A binder for this site on the Pseudomonas Tir chaperone (CesT) family protein has to cover a helical patch of leucine, alanine and tyrosine side chains while accommodating the charged and polar groups around it. All structures and binding effects described here were computed, and none has been tested by experiment.

Target sequence: MQPIKAKEQLDQWLRRRGITVAMETKNDRHFVCTAEGEECLLWLPEMDTTLFIFTLVDRLTMPKDNDLLTLSMALNLEPTRTGGASLGYNPESKQLMLRSVHDMTGLDDVALDRILEQMSKLAGALRLYLDAFRNQRSGTRHTAKGPLLTPGFHSPRLFT

Starting minibinder, 94 residues: GEERRRRYRRRKRRARRLLRRAERLLRDIEENPDSPESDANQNNFLALMLEILKILGEAAADDPDGSDPELNRQFQIFLELVLRFFDFVTRQAQ

This is the structural model for those sequences.
Amino acid sequence: MQPIKAKEQLDQWLRRRGITVAMETKNDRHFVCTAEGEECLLWLPEMDTTLFIFTLVDRLTMPKDNDLLTLSMALNLEPTRTGGASLGYNPESKQLMLRSVHDMTGLDDVALDRILEQMSKLAGALRLYLDAFRNQRSGTRHTAKGPLLTPGFHSPRLFT
Amino acid sequence: GEERRRRYRRRKRRARRLLRRAERLLRDIEENPDSPESDANQNNFLALMLEILKILGEAAADDPDGSDPELNRQFQIFLELVLRFFDFVTRQAQ
Repeated sequence: MQPIKAKEQLDQWLRRRGITVAMETKNDRHFVCTAEGEECLLWLPEMDTTLFIFTLVDRLTMPKDNDLLTLSMALNLEPTRTGGASLGYNPESKQLMLRSVHDMTGLDDVALDRILEQMSKLAGALRLYLDAFRNQRSGTRHTAKGPLLTPGFHSPRLFT
Repeated sequence: GEERRRRYRRRKRRARRLLRRAERLLRDIEENPDSPESDANQNNFLALMLEILKILGEAAADDPDGSDPELNRQFQIFLELVLRFFDFVTRQAQ
């Protein structure tokens, strides 16, 4: 697929969803909102067919939420938990985001709709998980050996 | 006081009922992944879990030492349901 065709397909899909495209950004970034109110950033870099989707998981309060960054790094080693996406943090905006990467080649509008819905659900579930961890902080005993220490969740798998 | 203890017990009872409802809803989601209602049921599950977390968080303020085994078990069940939902959504993405 040629980059111009990928851009045309993304633009057509955005119009069909009734999303106003923010046209004058240097990086062709588009902000969308799901029906549930989740914020997403779609980025198709110029001269590329690779679509990046960023979904807001949570806004962090620093330094109180520093431990959530450690948890996010651990979750990144569990690809079955994030569906092959990655967690990232923007320290200027304090946004913890879930990023996924997609080749526009072979994607149709139904696939794009499904991807956005799945990203929204994963981001919502991650927010619930992080908020549960926050609620357990003041009770030090019930957070020390709880779900954060579940086997396989905090044990990175080495490629050997 | 006595009113705080009564409120605490009420919150734990409500959380218990809602956790049972959430587990039933999640089971229905897992058993009917291709249902036309599946997307709506998943959204309802997340909304219900958000309500449960609010109740558990309020109860946790009245157990600052984390010593109540019932409340700790309710948090454990909550997180197990969240992890099951992660697993379901991840499998649907493959």

Each variant was made from the baseline, the best design up to that point, and compared with it. Changes always refer to binder residues.

## Variant 1: N43H+L83I

Asn43, on the binder's second helix, grazed target Glu36 and Lys121, while Leu83, on the third, rested against target Tyr129. Changing both was predicted to weaken binding greatly. The variant could not be placed reliably on the target, so its contacts offered no explanation, and neither change could be blamed alone.

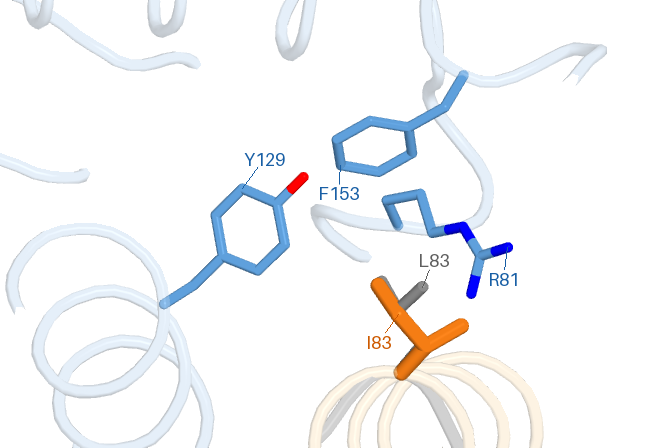
L83I, overlaid on the earlier design's pose near target Arg81, Tyr129 and Phe153, with the old side chain gray, the new one orange and target residues blue. In every panel, a dashed line is a polar contact in that particular model; the text follows the consensus of the predictions, so the two can differ.

## Variant 2: D65Y

Asp65, in a binder loop, lightly touched target Arg141. With tyrosine there, the modelled interaction got weaker. No dependable pose emerged, so the loss of a favorable negative charge near the arginine was only a possible reason.

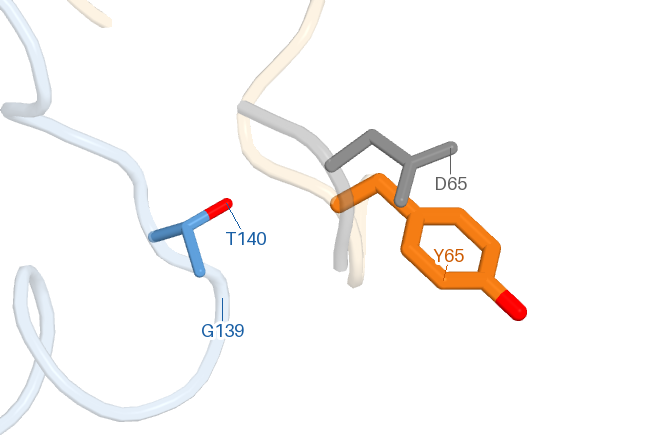
D65Y beside target Gly139 and Thr140.

## Variant 3: L50A+T90Q

Binder Leu50 lay against target Leu128, and binder Thr90 contacted target Thr80 and hydrogen-bonded to its backbone. The pair of changes was predicted to strengthen binding and entered the baseline.

Ala50 only brushed Leu128, while Gln90 gave up the hydrogen bond but lay across target Thr80 and Gly83. The longer glutamine may have fitted this edge better, or alanine may have eased crowding; their effects were not separated.

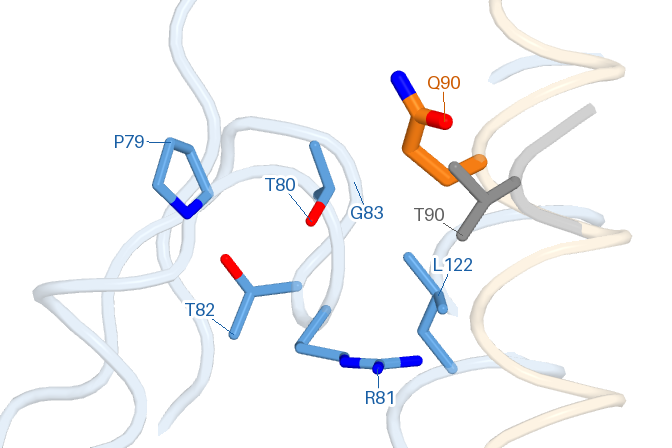
T90Q with target Pro79 through Gly83 and Leu122.

## Variant 4: A60Y

Tyrosine replaced Ala60, a second-helix residue that just reached target Thr140. The modelled interaction became much weaker. Tyr60 pressed against Thr140 and the binder shifted: its Phe75, Phe86 and Gln90 lost contact with target Asn135, Ala125 and Gly83, respectively, although Phe86 picked up target Leu122. The ring probably needed more room than the original pose allowed.

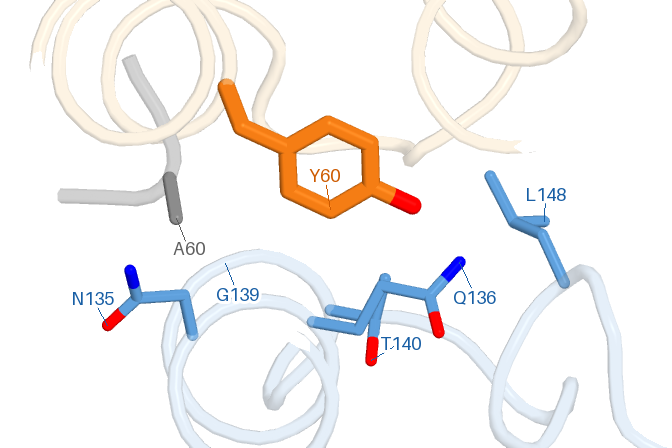
A60Y among target Asn135, Gln136, Gly139, Thr140 and Leu148.

## Variant 5: L79S

Leu79, on the third helix, sat against target Tyr129 and Ala132. Serine strengthened the predicted binding and was carried forward. It kept only the Tyr129 contact, and binder Asn43 lost a hydrogen bond to target Glu36. These losses did not explain the gain, though the branched leucine may have fitted awkwardly.

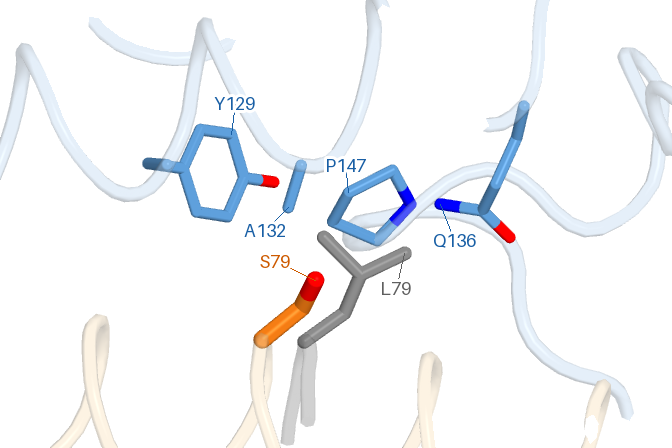
L79S with target Tyr129, Ala132, Gln136 and Pro147.

## Variant 6: G57H

Gly57, on the second helix, made marginal contact with target Asn135. Histidine left the modelled interaction about as strong as before and was not kept. It leaned on Asn135 and formed a hydrogen bond with it, which perhaps only replaced bonds that both groups would otherwise make with water.

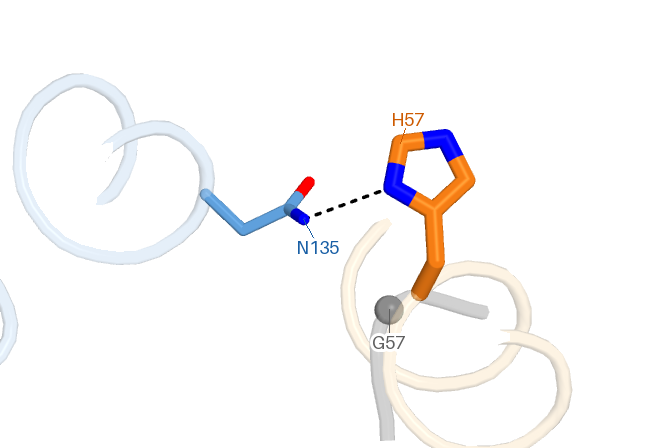
G57H next to target Asn135.

## Variant 7: L83F

Binder Leu83, in contact with target Tyr129, was enlarged to phenylalanine. Predicted binding hardly moved, and the baseline stayed. The ring reached target Leu75 and Phe153 as well as Tyr129, but binder Val82 lost its own contact with Tyr129, possibly offsetting the added packing.

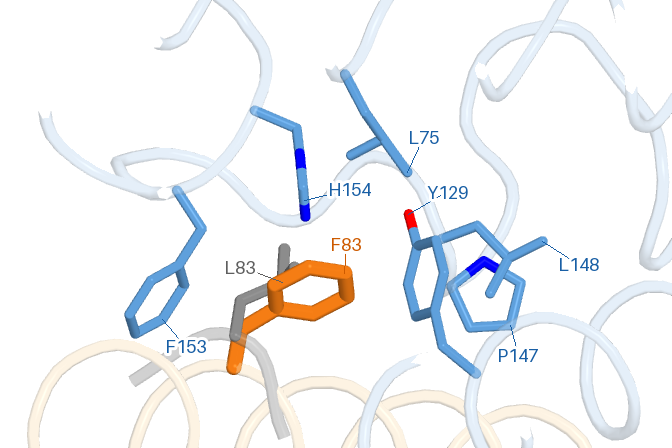
L83F among target Leu75, Tyr129, Leu148 and Phe153.

## Variant 8: P64T+V89L

Pro64 in the binder loop skimmed target Ser138 and Thr140, and binder Val89 lay against target Gln118 and Leu122. Together the changes made no clear difference to predicted binding, and neither was retained.

Thr64 had no lasting target contact. Leu89 met target Lys121 and Leu122 and made a backbone hydrogen bond to Gln118. Binder Gln42 gained a hydrogen bond to Lys121, but binder Phe85 came away from target Lys121 and Ala125, so gains and losses may have cancelled.

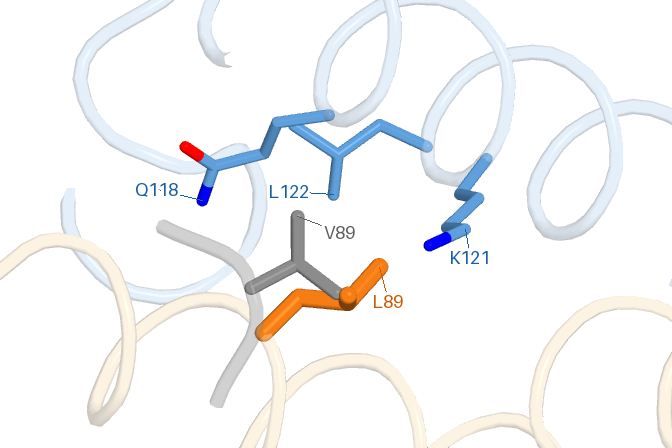
V89L with target Gln118, Lys121 and Leu122.

## Variant 9: D39W

Asp39, on the second helix, formed a salt bridge with target Lys121 while sitting near the like charge of target Glu117. Tryptophan was predicted to weaken binding sharply. It lay against both residues but could form no ion pair, suggesting that the salt bridge was worth more than the new packing and the relief of repulsion.

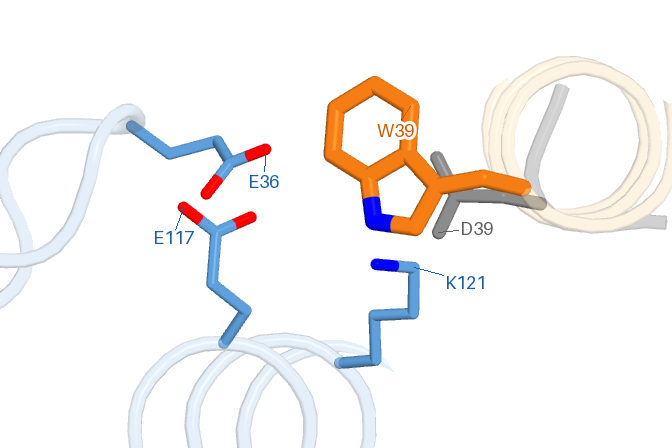
D39W near target Glu36, Glu117 and Lys121.

## Variant 10: Q76T+Q94N

Binder Gln76 grazed target Lys145, and the binder's terminal Gln94 had no consistent partner. The modelled interaction was essentially unchanged, so both glutamines stayed. Thr76 made no stable contact and Asn94 only brushed target Gly83, consistent with both positions contributing little.

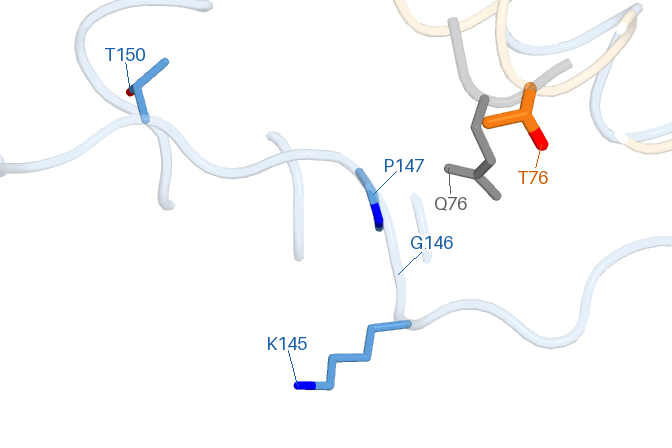
Q76T beside target Lys145, Gly146, Pro147 and Thr150.

## Variant 11: G57Q

Binder Gly57, just within reach of target Asn135, became glutamine. Predicted binding stayed level, and glycine remained in the baseline. Gln57 rested on Asn135, as histidine had, which suggested that this position had spare room but that filling it brought little.

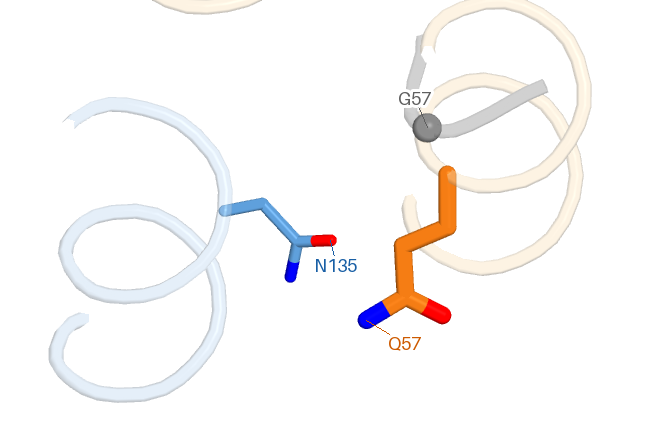
G57Q next to target Asn135.

## Variant 12: L83F+V89A

This pair replaced binder Leu83, which contacted target Tyr129, and binder Val89, which contacted target Gln118 and Leu122. The modelled interaction weakened. Phe83 spread over target Leu75, Arg81, Tyr129 and Phe153, whereas Ala89 kept only Leu122. Because L83F alone had been neutral on the same baseline, the smaller side chain at position 89 was the likely cause.

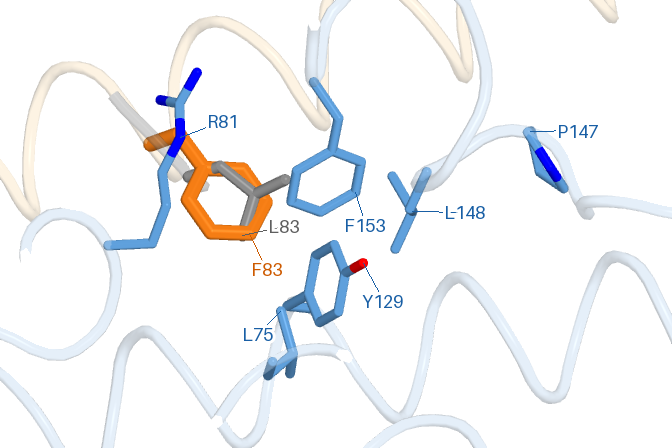
L83F among target Leu75, Arg81, Tyr129 and Phe153.

## Variant 13: M49Y+D65A

Binder Met49 lightly touched target Leu128, and binder Asp65 skimmed target Gly139 and Thr140. Predicted binding was far weaker with both replaced. No reliable pose was found. Crowding by the rigid tyrosine and disturbance of the loop were both plausible, but could not be told apart.

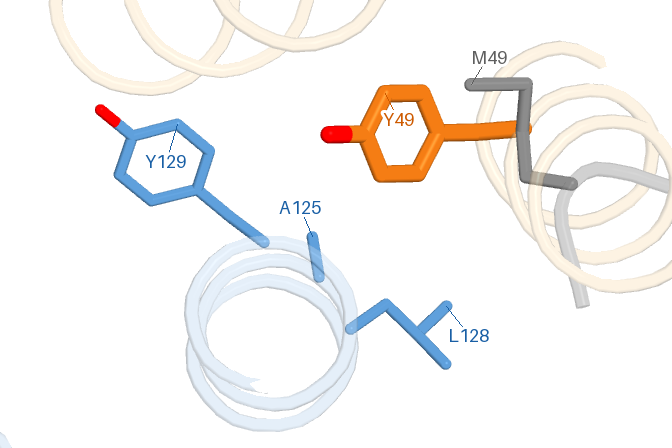
M49Y near target Ala125, Leu128 and Tyr129.

## Variant 14: S79M

Binder Ser79 sat against target Tyr129. Methionine had little effect on the modelled interaction and was not adopted. It added contacts with target Ala132 and Phe133. Since this long, flexible side chain matched serine, leucine's earlier disadvantage probably lay in shape more than size.

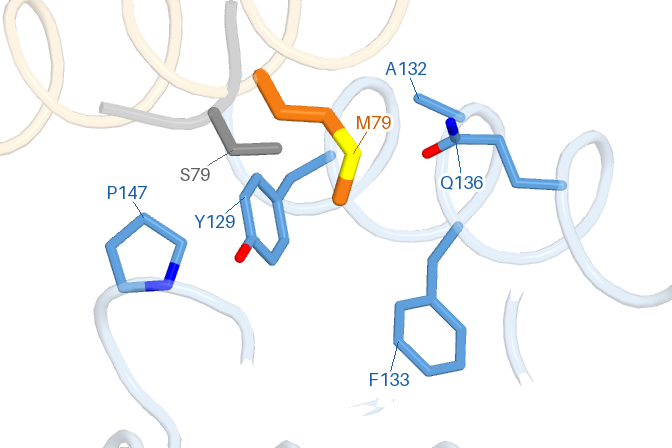
S79M with target Tyr129, Ala132, Phe133, Gln136 and Pro147.

## Variant 15: F86M

Phe86, on the third helix, lay against target Leu122 and Leu126. With methionine, the modelled interaction got stronger, and this variant became the baseline.

Met86 kept both leucine contacts and added target Arg81 and Ala125. Elsewhere, binder Asp65 and Gly66 gained backbone hydrogen bonds with target Thr140, and binder Val89 reached target Lys121. A flexible nonpolar chain may have followed this surface better than a rigid ring, letting the binder settle.

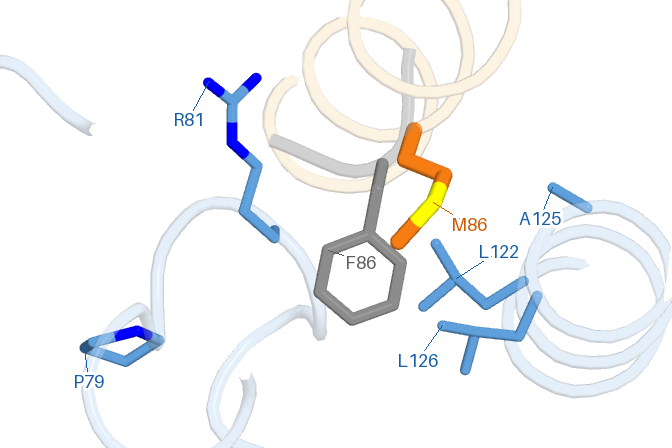
F86M among target Pro79, Arg81, Leu122, Ala125 and Leu126.

## Variant 16: N43R

In this baseline, binder Asn43 touched and hydrogen-bonded to target Glu36. Arginine was predicted to leave binding much the same and was not kept. It formed salt bridges with target Glu36 and Glu117, and binder Gln42 gained a hydrogen bond to target Lys121, but binder Asp87 lost its packing against target Arg81. That loss, or the cost of stripping water from the charges, may have absorbed the benefit.

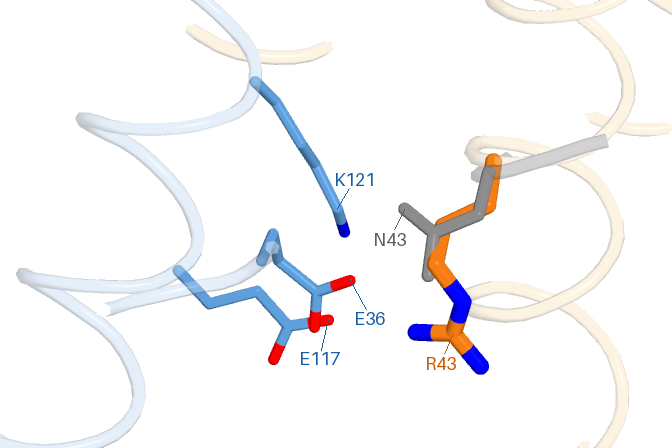
N43R near target Glu36, Glu117 and Lys121.

## The final design

The best design was variant 15, which carried L50A+L79S+F86M+T90Q and was predicted to bind far more strongly than the start.

Final sequence: GEERRRRYRRRKRRARRLLRRAERLLRDIEENPDSPESDANQNNFLALMAEILKILGEAAADDPDGSDPELNRQFQIFSELVLRFMDFVQRQAQ

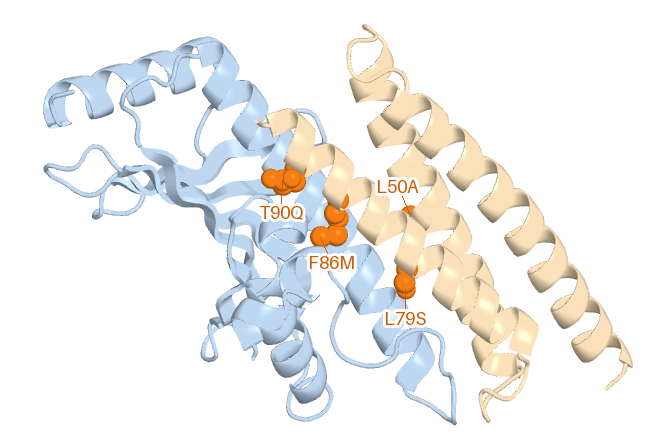
The final complex, with the target pale blue, the binder pale orange and the side chains that differ from the start as orange spheres.

## What this target wants

The predictions favored a nonpolar binder face, made of Leu46, Leu53, Phe78, Val82, Leu83, Phe85, Met86 and Val89, over the target helix from Lys121 to Ala132. Fit appeared to matter more than bulk. Binder position 86 preferred methionine to phenylalanine, 79 preferred serine or methionine to leucine, 83 accepted leucine or phenylalanine, and 89 seemed to need at least valine's size. Ala50 and Gln90 were favored as a pair.

At the rim, the models favored keeping binder Asp39 opposite target Lys121. The final design also paired its Asp87 and Asp63 with target Arg81 and Arg141, and held its Asp65 loop against target Thr140. Extra polar contacts from binder positions 43 and 57 brought no predicted gain. The predictions argued against large aromatics at binder positions 39, 60 and 65, and against the combinations N43H+L83I and M49Y+D65A.